# Two Helices Against a Bacteroides Transposase

Our target is an IS21 family transposase from Bacteroides, possibly just one domain of it.

Target sequence: MDDCLAKNASKRASGLKKQCMLKKDIHNLLLSRGFSVSYPSVCKYITGIDTQKSRKREEAFIRQYYIPGENCEFDWGEVKLRIHGKLQRFFLAVFTFSHSNGRYAYLFRHQNTLAFMESHRNFFRQVKGVPYVMVYDNMRVAVKDFVGTDKTPTEALSRMCAFYRFDFRFCNARAGWEKGHVERSVEYVRRKAFCMKMDFDSVEEAGKHLQEVCEGLNTQAGSISTLDKVESLAADLAALQPHINEMGCF

Starting binder, 64 residues: MEEIRKILREIKIEAYEIYERLLDLLVKYQRETGDDDDEIFKRALDIALDISSIVYELMKILEQ

Computed backbone of the complex, before any changes:
């Protein structure tokens, strides 16, 4: 256990802090190394030496009732992957339903306007619908300018909202709990997909791996919280607005 | 009046298809070249955004 905490500190020192292990990743690693330890024991040990009290309070403020299909959060994450042995930087586009915590992610070389548009098209196609509200943090592809305390959207965001018929909202900068929830979704996906596997033969292989991981996270049975997630995600998907192809385009 | 709505519906479908094709080509171009700074590429992206707005305006007209 202490060795895993030392590896996280080493990753932080080497600039890989966004890819650090979580308690569950540490437990899985211990099991793979032949240790006989329960997950609750790992959690109790880590909690006893970590300052996660402030994170738990933030998570409690984030935990609130969300209507299925209403809110979906978007954010970019950064990840370094080794493609043909060469370490390269990539961007994760991460979509998270606020009701279910269902997560969808896509891998890009850029976080430019085209990647922003492509990510939304891919997401809406994959879920076969459109959330009522997309929630964004302060990012160059979504925020054009500030007018006093108000943020104005970019042309791309405005036109996507019109085209797909969703509303947008920016995270409340003074309510750090909302921003923290979005950031934890990106951290979760990055760890689950790339903490244990960061070497690939191609970007396409890395993208396929990412899709398989997210699918597993959204559909994996095996605990009561997993079953609740599957049902909650099904409720999200059932409540979505129709995709443009189903809005009488034909 | 119904004839005009039929024509506008056909134009909307065609504009949507053009938008999707242009976006696919821009994605393919960027993937193959790694270039996102070419002036023609940037102009083509602006054209795609304009087409998406045309599709939206046609949808609004047809919903009346």

The structures and the binding verdicts in this talk were both computed from models; none of them was measured.

## 1. D24W and Q30R

Both edits fell on the binder's first helix. Asp24 formed a salt bridge with target Arg121. Gln30 packed on His110 and Leu114 and hydrogen-bonded to Asn112.

The double edit was predicted to bind far worse, so the starting design remained the working design. The model gave no trustworthy placement for either new side chain, so there were no new contacts to read. One plausible factor is charge: D24W removed the acid facing Arg121.

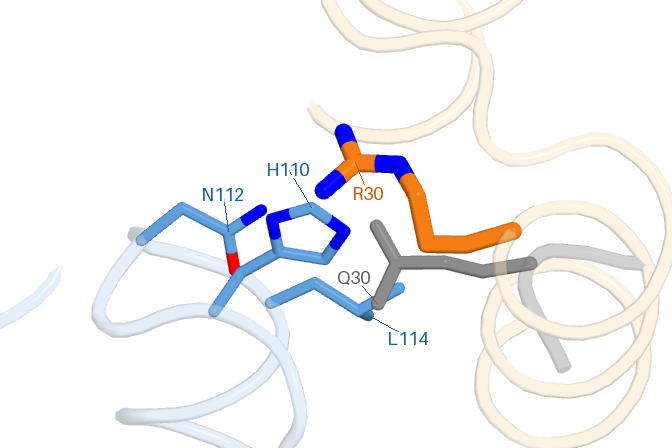
Q30R with target His110, Asn112 and Leu114; the old side chain is gray, the new one orange and the target's residues blue. Here and below, any dashes link polar atoms that lie close in one sampled model; the discussion ignores those that don't recur across predictions.

## 2. D46Q and S53T

This round moved to the second helix. Asp46 had no lasting contact with the target, while Ser53 hydrogen-bonded to target Arg159.

The pair was predicted to stabilize the complex, and both edits were carried forward. Gln46 now hydrogen-bonded to target Glu155, and Thr53 kept the bond to Arg159. Replacing an acid with a neutral amide near Glu155 probably helped, though the edits were not separated.

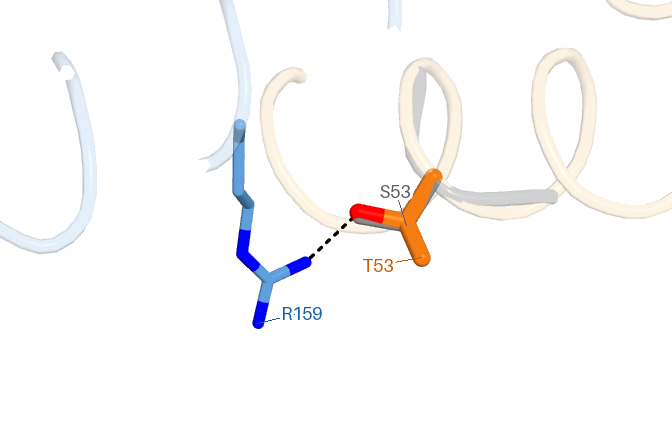
S53T beside target Arg159.

## 3. L23F and Y56A

Leu23, on helix 1, packed on target Leu114 and Arg121. Tyr56, on helix 2, lay against Ala162.

The edited binder was expected to be stronger, and it became the working design. Phe23 kept both old contacts and added Met117 and Glu118, while Ala56 still touched Ala162. The larger aromatic ring likely covered more surface, but the gain belongs to the pair.

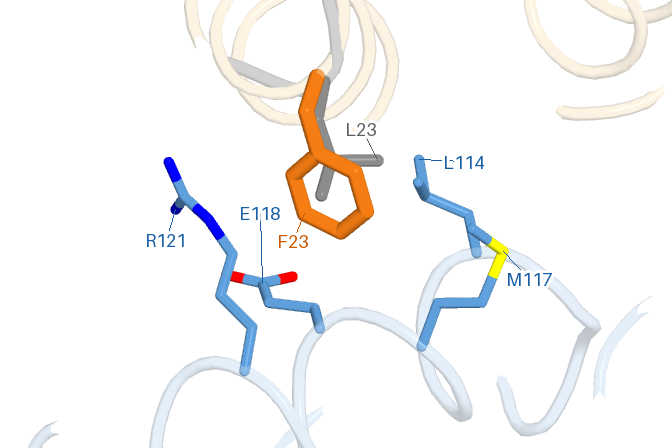
L23F among target Leu114, Met117, Glu118 and Arg121.

## 4. L49Y and E63Q

Leu49, in the middle of helix 2, packed on target Met117 and Arg159, and its backbone hydrogen-bonded to Arg159. Glu63, near the chain's end, formed a salt bridge with Arg165.

This combination was predicted to destabilize the complex severely, and it was dropped. Yet Tyr49 kept its predecessor's contacts and added Glu155 and Ala156; Gln63 touched nothing steadily. More contact did not mean a better prediction here. Perhaps the bulkier ring fitted poorly, as some neighboring contacts were lost.

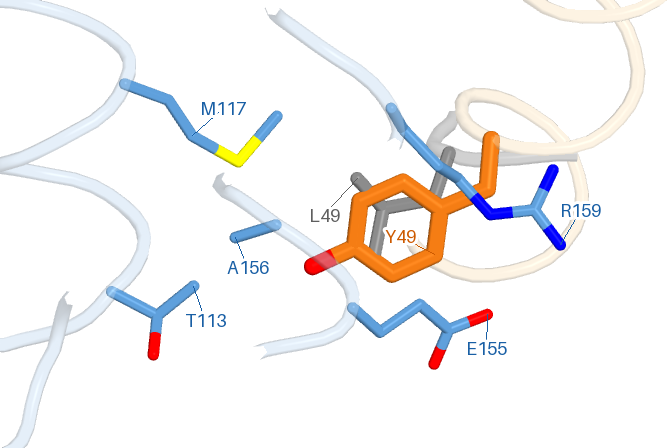
L49Y with target Thr113, Met117, Glu155, Ala156 and Arg159.

## 5. Q30M and A48L

Gln30 came up again, still packing on His110 and Leu114 and bonded to Asn112. Ala48, on helix 2, had no steady contact.

With both edits, the binder was predicted to bind better, and the working design took them on. Met30 held on to Leu114 alone, giving up His110 and the hydrogen bond. Leu48 packed on Met117, a contact that Leu45 lost. Two greasier side chains beside Leu114 and Met117 may have outweighed the lost polar contact.

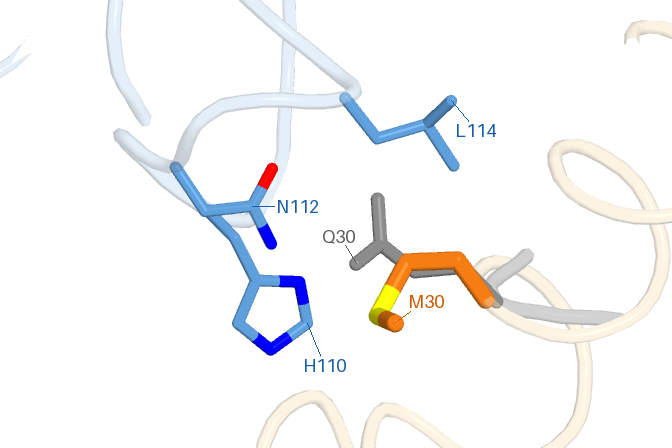
Q30M near target His110, Asn112 and Leu114.

## 6. R31E and D50Y

Arg31, on helix 1, only grazed target Glu118. Asp50, on helix 2, had a mixed position: a salt bridge with Arg159, but a like charge close by in Glu155.

Predicted binding hardly moved, and the working design stayed put. Glu31 made no steady contact, and Tyr50 packed on Arg159. Losing the attraction to Arg159 may have been offset by losing the repulsion from Glu155.

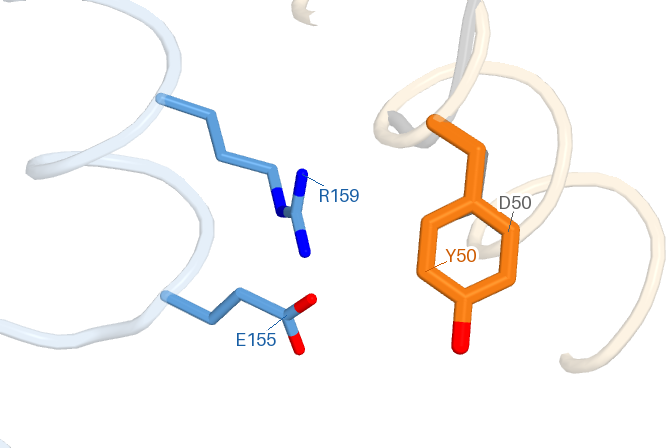
D50Y beside target Glu155 and Arg159.

## 7. Y19R and F23L

Tyr19 packed on target Phe163. Phe23, from round 3, covered Leu114, Met117, Glu118 and Arg121.

The result was expected to be a much weaker binder, and neither edit was kept. Arg19 still lay on Phe163, but Leu23 reached only Arg121, and nearby Tyr16 lost its hydrogen bond to Asn245. The smaller side chain at 23 probably left surface uncovered; how much Y19R contributed can't be told.

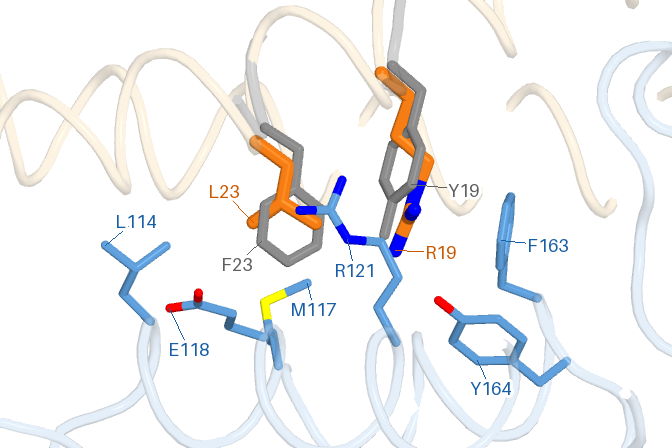
F23L and Y19R with target Leu114, Met117, Glu118, Arg121, Phe163 and Tyr164.

## 8. L48I and E63G

Leu48 packed on target Met117, and Glu63 held its salt bridge with Arg165.

The complex was predicted to be about as stable as before, so the working design was unchanged. Ile48 only brushed Met117. Gly63 had no steady contact, although the neighboring Gln64 gained a backbone hydrogen bond to Arg165. That new bond may have made up for some of the lost charge pairing.

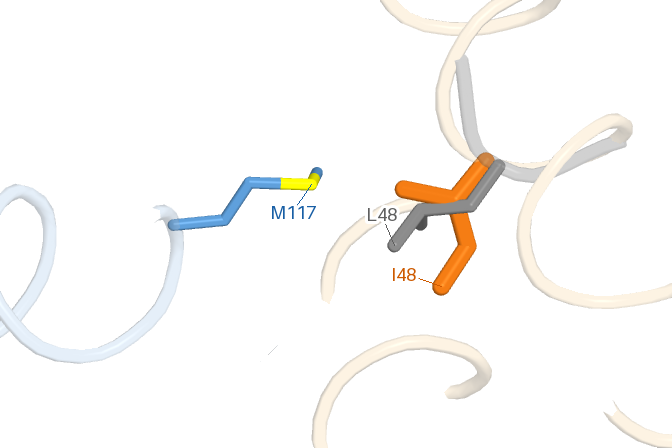
L48I next to target Met117.

## 9. D36L and L49W

Asp36, in the loop between the helices, hydrogen-bonded to target Asn112. Leu49 now packed on Met117, Glu155, Ala156 and Arg159, with its backbone bond to Arg159.

This version was predicted to bind far worse and went no further. Leu36 packed on Asn112 without the hydrogen bond. Trp49 touched the same four residues, but the backbone bond was gone, as was Asp50's salt bridge with Arg159. A large ring at 49 again seems a likely burden, though D36L may share the blame.

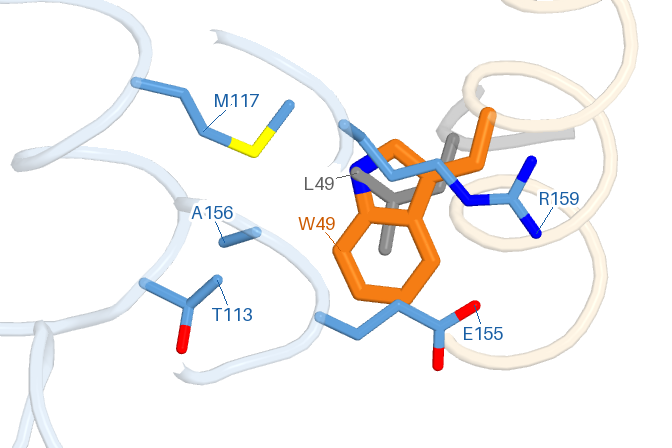
L49W with target Thr113, Met117, Glu155, Ala156 and Arg159.

## 10. D24E and L49N

Asp24 still paired with target Arg121, and Leu49 had the same contacts as in the previous round.

The edited binder was expected to be weaker, and the working design stood. Glu24 paired with both Arg121 and Arg125, while Asn49 packed only on Arg159. A short, polar side chain probably suits the surface around Met117 and Ala156 less well than leucine.

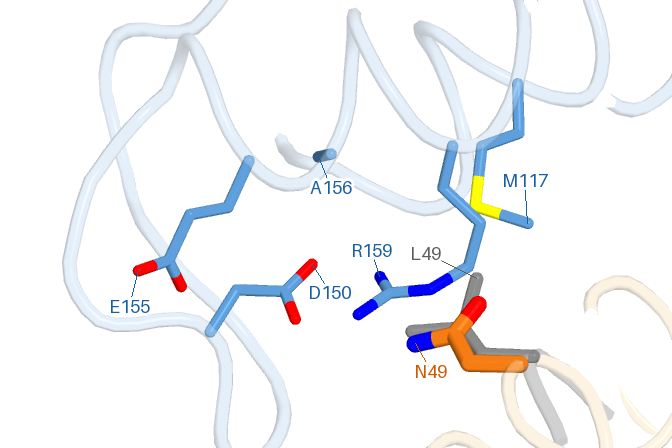
L49N with target Met117, Asp150, Glu155, Ala156 and Arg159.

## 11. D36Q and S52D

Asp36 hydrogen-bonded to target Asn112. Ser52, on helix 2, packed on Phe163.

Together the edits were predicted to destabilize the complex, and they were set aside. Gln36 kept the hydrogen bond and added packing on His110 and Asn112. Asp52 packed on Arg159 and Phe163. A charged group against the aromatic Phe163 may have been unfavorable.

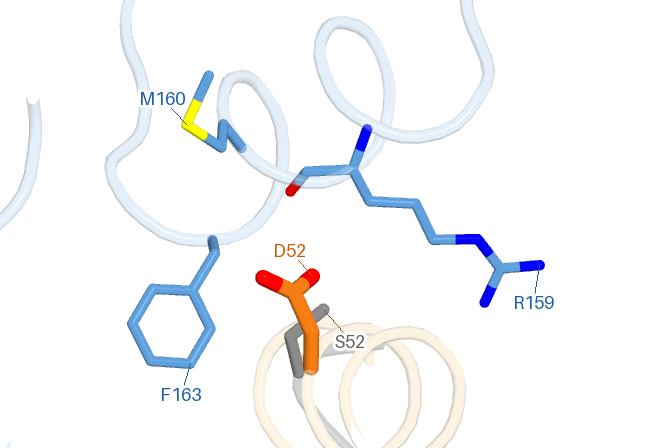
S52D with target Arg159, Met160 and Phe163.

## 12. L49M and E63N

Leu49 had its four packing partners and backbone bond, and Glu63 its salt bridge with target Arg165.

No real change in binding was predicted, so nothing was carried forward. Met49 reproduced every contact of Leu49. Asn63 lost the salt bridge, while Gln64 again gained a backbone bond to Arg165. Methionine is flexible and apolar, which probably explains why it passed where the rings did not.

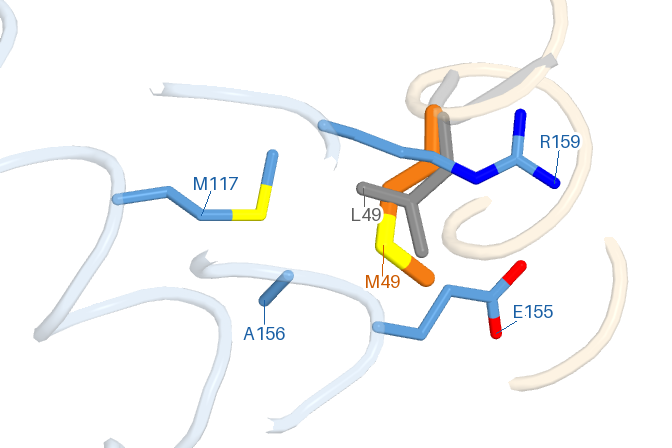
L49M with target Met117, Glu155, Ala156 and Arg159.

## 13. V27I and D36Q

Val27, on helix 1, packed on target Leu114 and Glu118. Asp36 had its hydrogen bond to Asn112.

The edited design was expected to bind about as strongly as the working design, which was retained. Ile27 kept only Glu118, while Gln36 again kept its bond and added packing. Valine and isoleucine are similar enough that a small effect is unsurprising. The result also makes S52D the likelier problem in round 11.

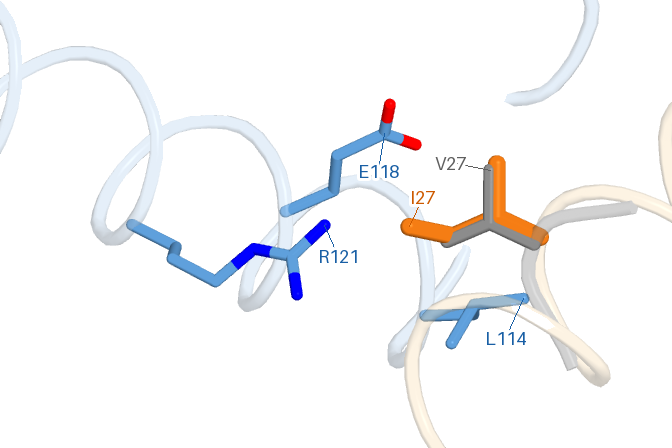
V27I with target Leu114, Glu118 and Arg121.

## 14. F23L and L49Y

Phe23 covered target Leu114, Met117, Glu118 and Arg121; Leu49 packed on Met117, Glu155, Ala156 and Arg159.

The pair was predicted to weaken binding greatly, and the working design survived. Leu23 shrank back to Arg121, whereas Tyr49 kept all of leucine's contacts. Lost coverage at 23 and excess bulk at 49 are both reasonable suspects.

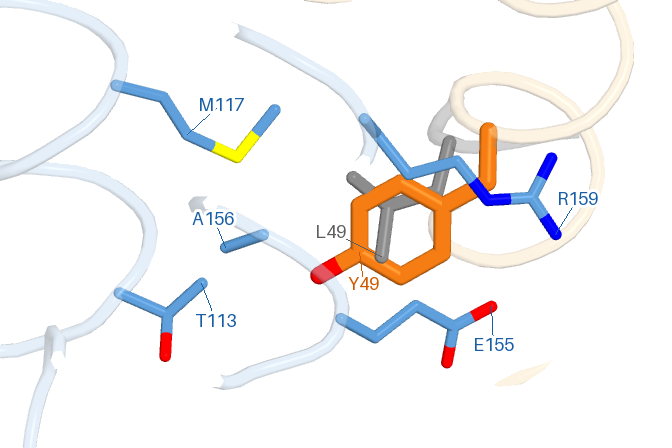
L49Y in its second appearance, with target Thr113, Met117, Glu155, Ala156 and Arg159.

## 15. I13L and G34Q

Ile13, early in helix 1, packed on target Cys249 and Phe250. Gly34, in the loop, just grazed His110.

Predicted stability came out level, and neither edit was adopted. Leu13 only skimmed Phe250, while Gln34 packed on Arg109 and hydrogen-bonded to His110. The loop's gain may have balanced the loss at 13.

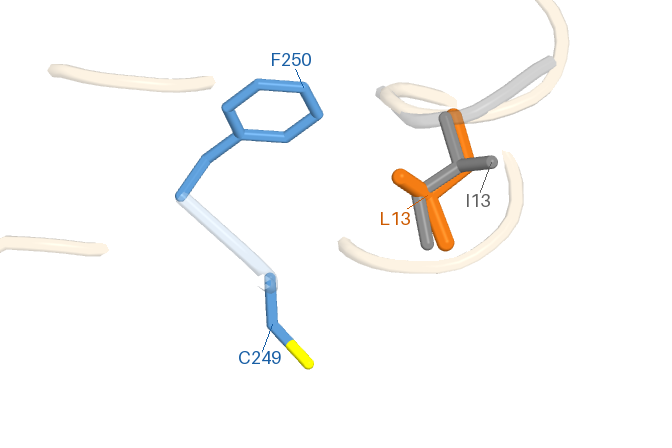
I13L beside target Cys249 and Phe250.

## The design that came through

The best design overall was the one standing after round 5, with D46Q, S53T, L23F, Y56A, Q30M and A48L. It was predicted to bind far better than the start.

Final sequence: MEEIRKILREIKIEAYEIYERLFDLLVKYMRETGDDDDEIFKRALQILLDISTIVAELMKILEQ

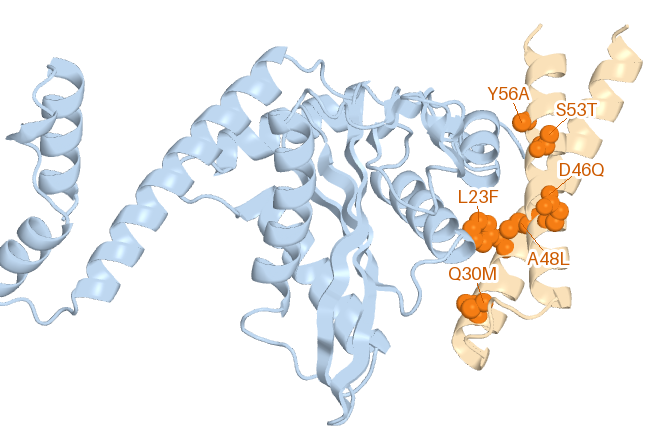
The whole final complex, with the target in pale blue, the binder in pale orange and the side chains that differ from the start as orange spheres.

## What this target wants from a binder

The predictions favor an apolar center. At 49, facing Met117, Ala156 and Arg159, they favor a flexible, apolar side chain: leucine or methionine. Tyrosine, tryptophan and asparagine all appeared in weaker designs, always with a second edit. At 23, phenylalanine looks better than leucine across Leu114 to Arg121. At 30, methionine beside Leu114 did well and arginine did not, again in company.

Around that center, charge matters. An acid at 24 suits Arg121, and a neutral glutamine at 46 suits Glu155. Avoid an acid at 52, against Phe163. Position 36 tolerates aspartate or glutamine, both bonding to Asn112.

Other places look forgiving: 63 lost its salt bridge twice without a predicted penalty, and conservative swaps at 13, 27 and 48 changed little. Tyr16, Glu20 and Leu26 also touch the target, but they were never edited, so their importance remains untested.

The broadest lesson is that contacts alone don't settle the matter: Tyr49 touched plenty, and its designs were still predicted to bind far worse.